Reading the interface of a minibinder for an AsnC family regulator

The starting design is a 68-residue minibinder that lays two helices against an AsnC family transcriptional regulator. Structures and binding effects alike come from computed models of the interface, not from measurement.

Target sequence: MKNQTLQMNYNFDNSILRVDETDAKIIKLIQEDPSRSHSSIAREINISQPTVGIRIKKLKESGILQIQPGINFKNANIKLIMVHLGVKNPTKVLEMAKNCPLMLNAFKISGEYNVSIFLAGTNIRQLYTVVNHHFRANSEVQKVSMELITEFAKNFILPMVSESETLRPSLESGYDANCEFCKSS

Starting binder: MTEEKKESLKRDALRQARLLLEAAEEARDNPEKKEELREMVEQVYDFFAEELGEEFVKEAFKEVKKAL

Folding the sequences together gives this model.
């Protein structure tokens, strides 16, 4: 019973999408410490190192396992906000977000607010100015809600692209003549 | 700024002031958290004061500032 609780979709149609007990143990150890060597994992669960390597490779190829370094926003001195938007073309907003280093992720969601975005930067005032310039001033955006986050229940780890010297001056001012978001306003 | 967009900003300011007040009260005995909250309040206050005017925001954030 407990082993099947660790298996997400064991009854799915092919072995590439399945997670057996050995894979579950490997995933657990990587989650506890992603820097563990394959030899360390192999020793802990008593299988060969080549077998660990093959299983990890298969898990990564299937998309079940992803190892991505990130910033822990619970502990980092980096500001994180959520922005909810009501827009006419949510697909377009998602495409624009793929290319913006301050937009850690964006989601199409149901309801009157049909896009949600995580934004990060060094200063909340500057992030809010970016929201005003990119979205609130844009006629394609019907509704904007900016939400503070003051507390995290658990670690919140996301990949974050280092702010570049080419983007920082514009993001601090809230305008960049060459920025896709500024141009679409 | 349109009246609808200005009213939306006012709602954001009031909701954020309420959240920050709750956070400040919970951090009563945590000086490190209170200092973090003071920084956040200053940044949020400055933004809304520029957009909505000092009088509105001063009243909206009155209790937050007392708690910090």

The binder's first helix runs past the target's Arg136 and along the strand around Met146. Its second helix meets the target's helix bearing Ile124, Arg125 and Tyr128, and both reach the target's Leu148. Each step alters the parent, the best binder so far.

Step 1. Does changing aspartate 12 to arginine disrupt association with the target? Result: Yes, predicted association is severely disrupted. Asp12 forms a salt bridge with the target's Arg136, whereas the variant cannot be placed with confidence. Setting one positive charge against another probably outweighs any relief from removing an acid near the target's Glu147.

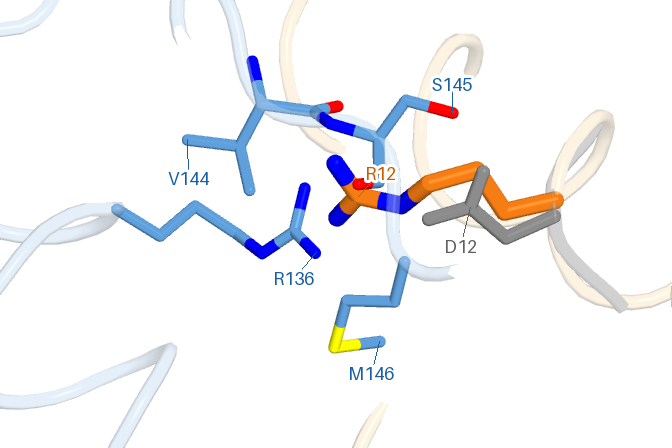
Aspartate 12 to arginine, overlaid on the parent's pose near Arg136 and Met146, with the old side chain gray, the new one orange and target residues blue. Here and below, any dashes link polar atoms that lie close in one sampled model; the text follows the consensus of the predictions, so the two can differ.

Step 2. Which direction does affinity move with glutamate 50 to aspartate? Result: Nowhere much; predicted affinity stays put. The shorter acid still pairs with the target's Arg125, so side-chain length seems to matter little here.

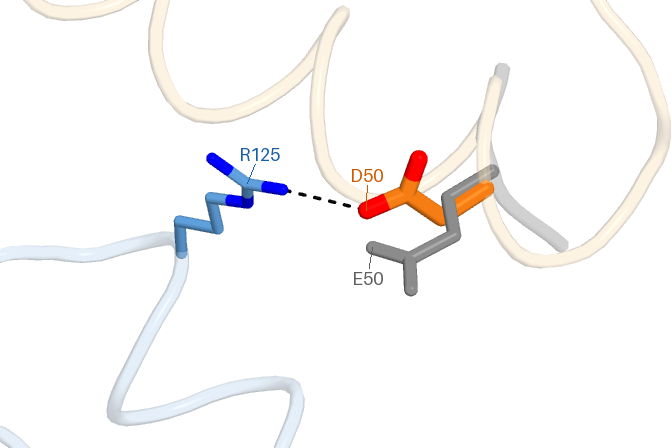
Glutamate 50 to aspartate, beside the target's Arg125.

Step 3. Is binding better after glutamine 16 to leucine together with phenylalanine 47 to histidine, or not? Result: It is predicted to be far worse. Gln16 hydrogen-bonds to the target's Tyr128 and Met146 backbone, which a leucine side chain cannot do. Phe47 rests against the target's Tyr128, Asn132 and Met146, and histidine is smaller and more polar. The variant has no reliable pose, and either replacement could be responsible.

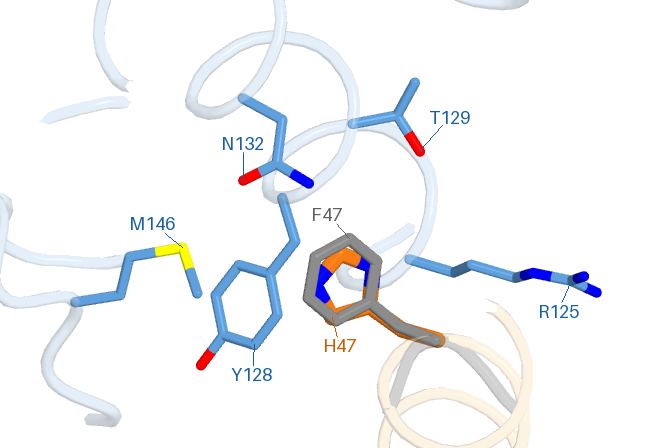
Phenylalanine 47 to histidine, overlaid on the parent's pose near the target's Tyr128, Asn132 and Met146.

Step 4. Does pairing glutamine 43 to serine with phenylalanine 47 to valine leave binding intact? Result: No, it impairs modelled binding. Ser43 touches the target's Ile124 but lacks glutamine's hydrogen bond to that backbone. Val47 meets the target's Arg125 and Tyr128 but no longer reaches Asn132 or Met146. The binder's Glu39 also loses its salt bridge to Lys79. Both side chains may be too short, though their effects cannot be separated.

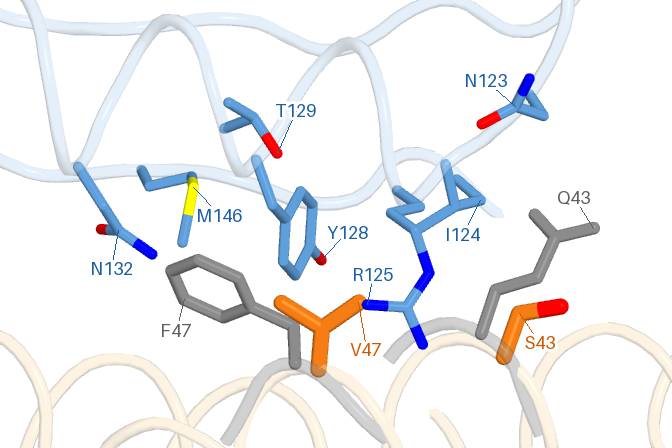
Glutamine 43 to serine and phenylalanine 47 to valine, near the target's Ile124, Tyr128 and Met146.

Step 5. Does leucine 9 to lysine disrupt association? Result: Yes, predicted association weakens. Like leucine, lysine lies against the target's Arg136, and it adds a hydrogen bond to Asn132. It also brings a positive charge to that arginine, which likely costs more than the bond returns.

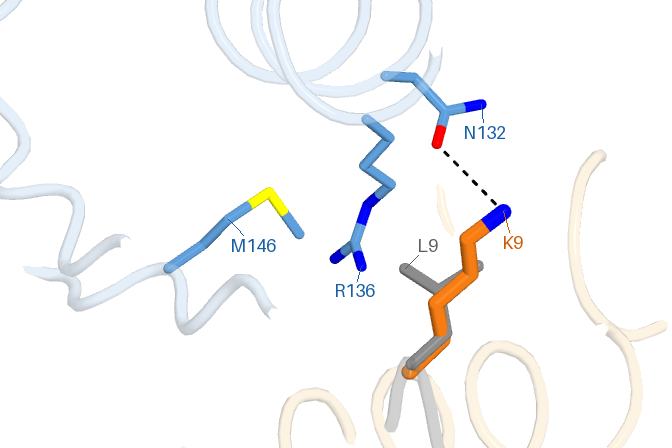
Leucine 9 to lysine, beside the target's Asn132 and Arg136.

Step 6. Which way does affinity move with glutamate 50 to arginine? Result: Computed affinity stays about level. The salt bridge to the target's Arg125 gives way to a like-charge encounter, but the new arginine pairs with the target's Glu172. Having another partner within reach may explain why this position tolerates either charge.

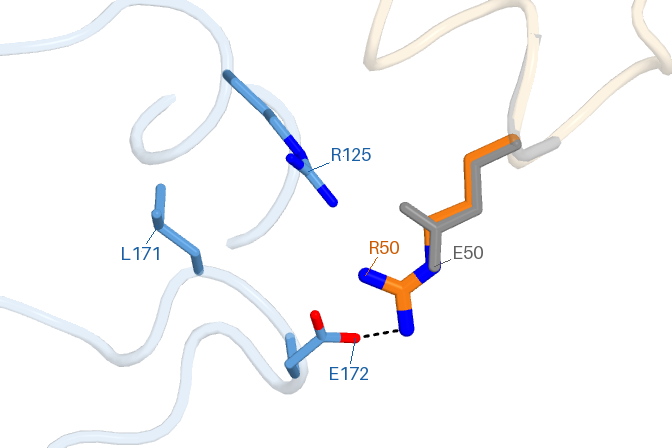
Glutamate 50 to arginine, with the target's Arg125 and Glu172.

Step 7. Is binding better after serine 8 to glutamate, or not? Result: Better, the model predicts. Glutamate keeps serine's hydrogen bond to the target's Val144 backbone, adds a salt bridge to Arg136 and lies against Lys143. A longer, acidic side chain appears to suit this basic patch. This variant becomes the parent.

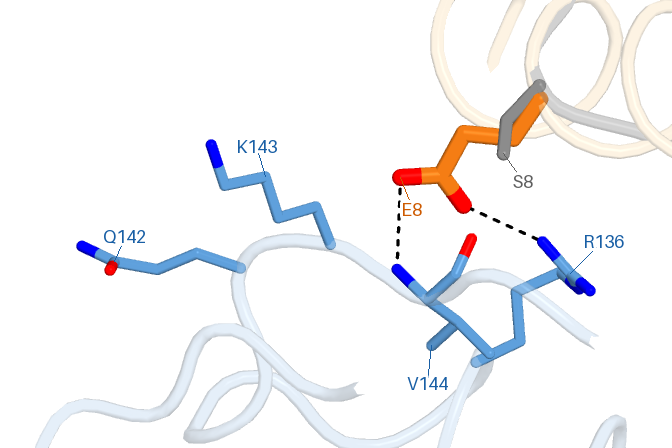
Serine 8 to glutamate, among the target's Arg136, Lys143 and Val144.

Step 8. Does aspartate 46 to glycine leave binding intact? Result: Yes, predicted binding is essentially untouched. Asp46 leans on the target's Arg125, while glycine hydrogen-bonds to it through the backbone. The side chain seems dispensable, but with no clear gain the parent stands.

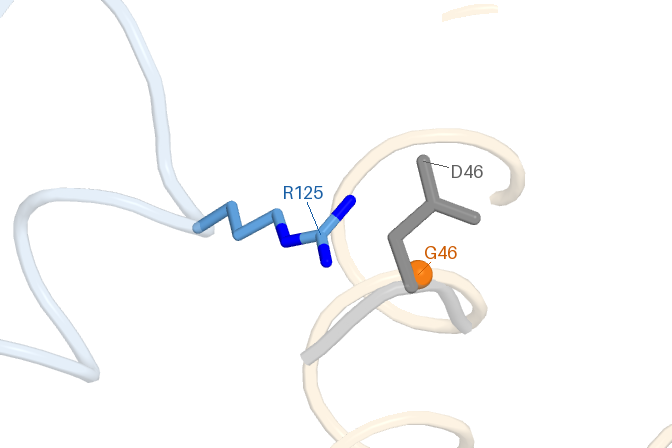
Aspartate 46 to glycine, next to the target's Arg125.

Step 9. Does glutamine 16 to asparagine disrupt association? Result: No, modelled association is promoted. The shorter amide keeps the hydrogen bonds to the target's Tyr128 and Met146 backbone and still touches Leu148. With one fewer rotatable bond, it may pay less to hold that arrangement. Asn16 is carried forward.

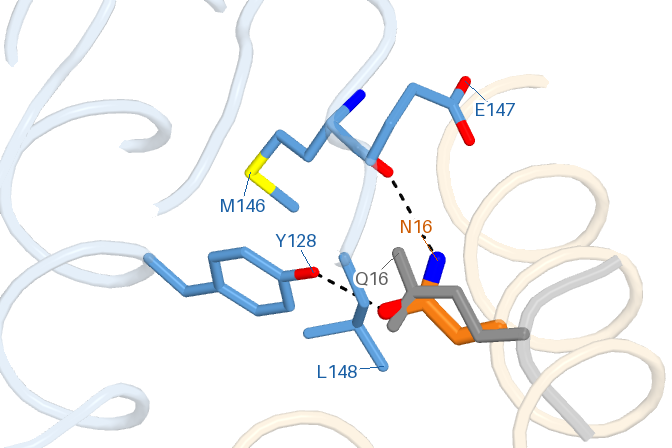
Glutamine 16 to asparagine, near the target's Tyr128, Met146 and Leu148.

Step 10. Where does affinity move with leucine 19 to alanine plus aspartate 46 to glycine? Result: Upward, by prediction. Leu19 sits against the target's Leu148 and Thr150, whereas alanine only grazes Thr150, and Gly46 only brushes Arg125. These thinner contacts do not explain the gain. Gly46 alone made little difference in an earlier parent, which hints at Ala19, but that replacement is never tested alone. Both enter the parent.

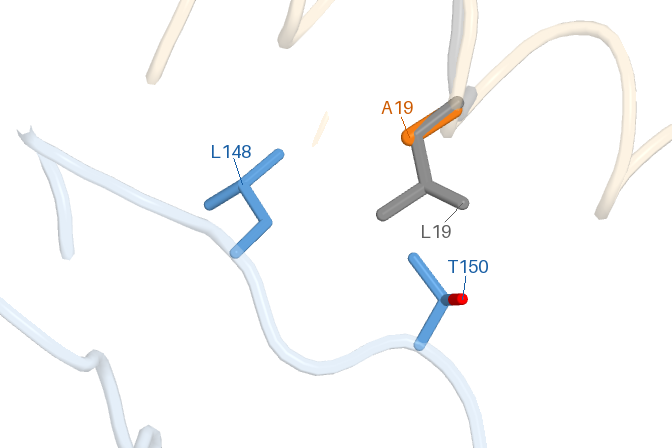
Leucine 19 to alanine, beside the target's Leu148 and Thr150.

Step 11. Is binding better after glutamine 43 to lysine, or not? Result: It is expected to be worse. Lysine still touches the target's Asn123 but loses the hydrogen bond to the Ile124 backbone, and the binder's Glu39 parts from Lys79. The same losses appear in step 4, suggesting that glutamine's amide helps seat this stretch of helix.

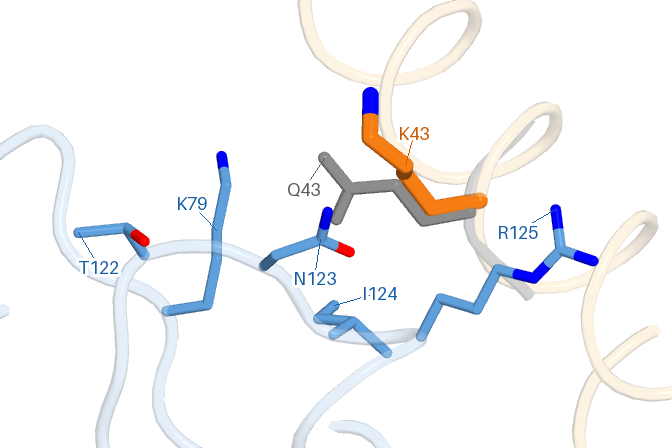
Glutamine 43 to lysine, near the target's Lys79, Asn123 and Ile124.

Step 12. Does valine 41 to alanine leave binding intact? Result: Yes, computed binding hardly changes. Neither side chain keeps steady contact with the target. The binder's Asp12 and Phe48 lose touch with the target's Met146, at no evident cost. The parent keeps Val41.

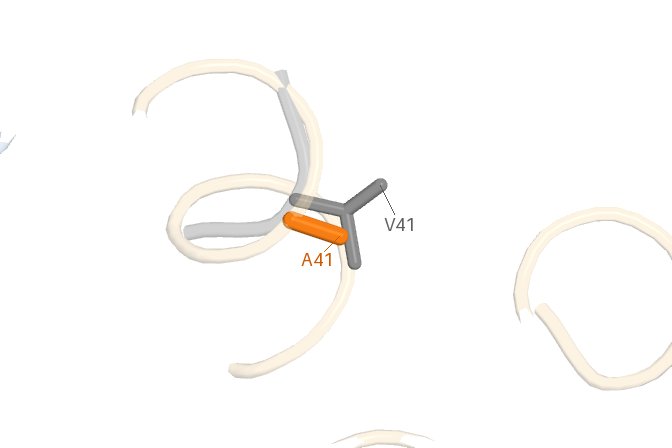
Valine 41 to alanine, with no target residue close enough to draw.

Step 13. Does glutamate 51 to lysine disrupt association? Result: Yes, in the prediction it does. Both side chains merely skim the target's Asn132. The binder's Phe48 loses contact with Met146, but that also happens harmlessly in step 12, so contacts leave the decline unexplained. Added positive charge facing an arginine-bearing helix is one possible cause.

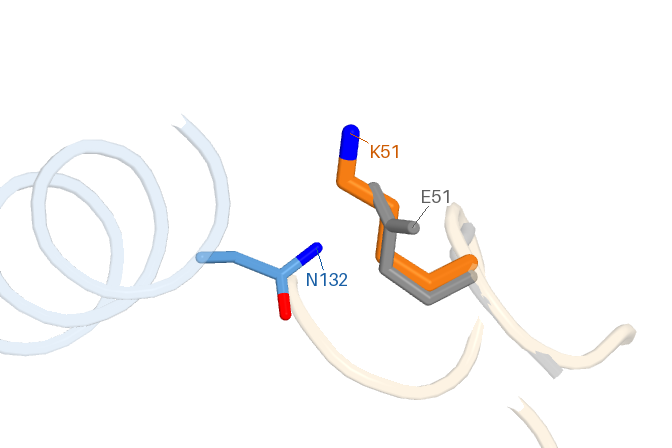
Glutamate 51 to lysine, near the target's Asn132.

Step 14. Which direction does affinity move with asparagine 16 to serine? Result: Predicted affinity moves downward. Serine loses the hydrogen bonds to the target's Tyr128 and Met146 backbone and scarcely reaches Tyr128 or Leu148. Shortening this side chain apparently helps only while it can still bridge the target's helix and strand.

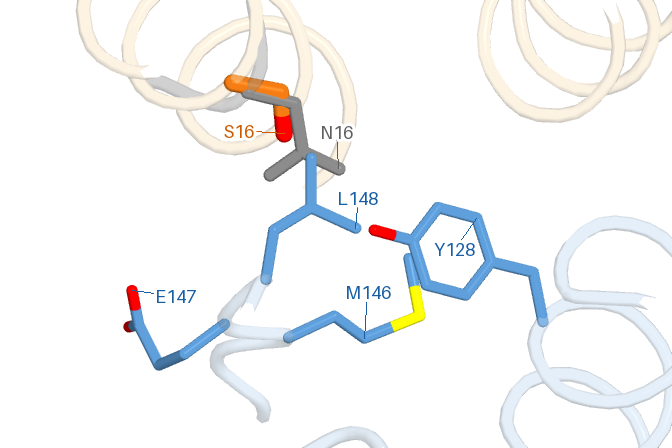
Asparagine 16 to serine, near the target's Tyr128, Met146 and Leu148.

Step 15. Is binding better after lysine 5 to threonine together with valine 41 to alanine, or not? Result: No better; modelled binding is about unchanged. Threonine touches the target's Arg136 without lysine's hydrogen bond to its backbone, and Ala41 stays clear of the target. The binder's Asp12 loses its salt bridge to Arg136, while its Glu51 gains a hydrogen bond to His133, perhaps in compensation. Neither replacement is kept.

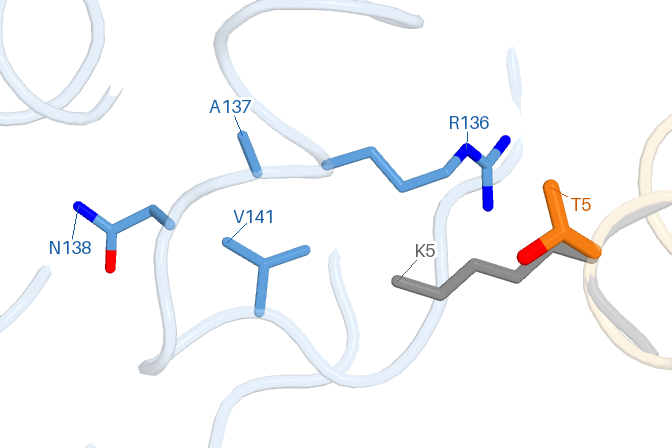
Lysine 5 to threonine, near the target's Arg136 and Asn138.

Step 16. Does glutamate 8 to arginine leave binding intact? Result: No, predicted binding is impaired. Arginine finds a hydrogen bond to the target's Tyr113, but gives up the Arg136 salt bridge and the Val144 backbone bond, and places its charge beside Lys143. As in step 7, this patch seems to prefer an acid.

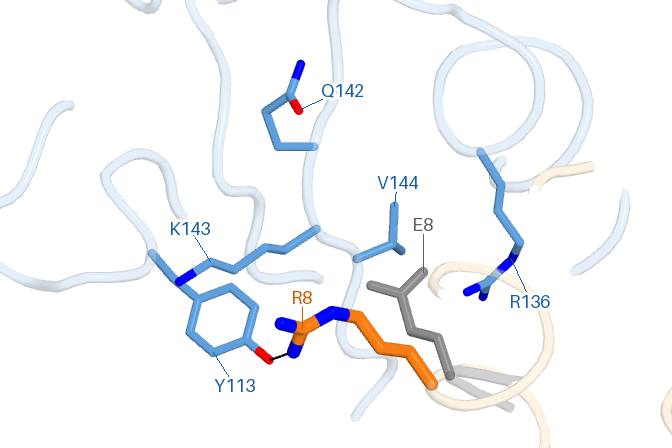
Glutamate 8 to arginine, among the target's Tyr113, Arg136, Lys143 and Val144.

The best design overall comes from step 10 and carries Glu8, Asn16, Ala19 and Gly46. Its interface is modelled with confidence, and it is predicted to bind far better than the starting design.

Final binder: MTEEKKEELKRDALRNARALLEAAEEARDNPEKKEELREMVEQVYGFFAEELGEEFVKEAFKEVKKAL

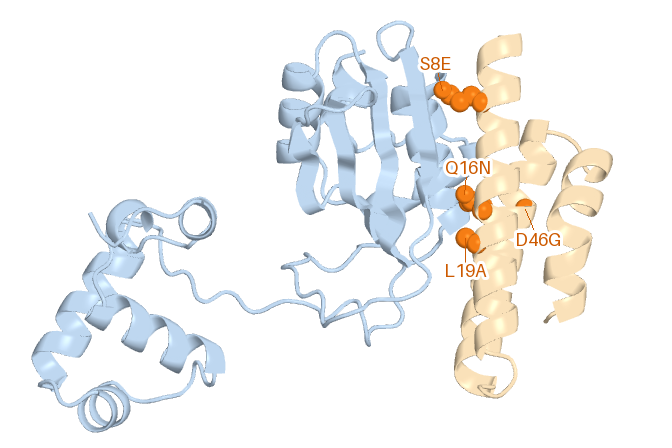
The final complex, with the target pale blue, the binder pale orange and the side chains that differ from the start as orange spheres.

What does this target want from a binder? Around its Arg136 and Lys143, the predictions favor acids at binder positions 8 and 12, with an uncharged leucine at 9. They favor amides that reach the target's backbone: asparagine at 16, joining Tyr128 to Met146, and glutamine at 43, meeting Ile124. The binder's Leu20, Met40, Val44, Phe47 and Phe48 cover the hydrophobic surface of the target's Ile124, Tyr128, Met146 and Leu148, although among these only Phe47 is varied, and never alone. Small residues are accommodated at binder positions 19 and 46, and position 50 accepts either charge. The predictions argue against positive side chains at 8, 9, 12, 43 and 51, and against a side chain at 16 too short to make its hydrogen bonds.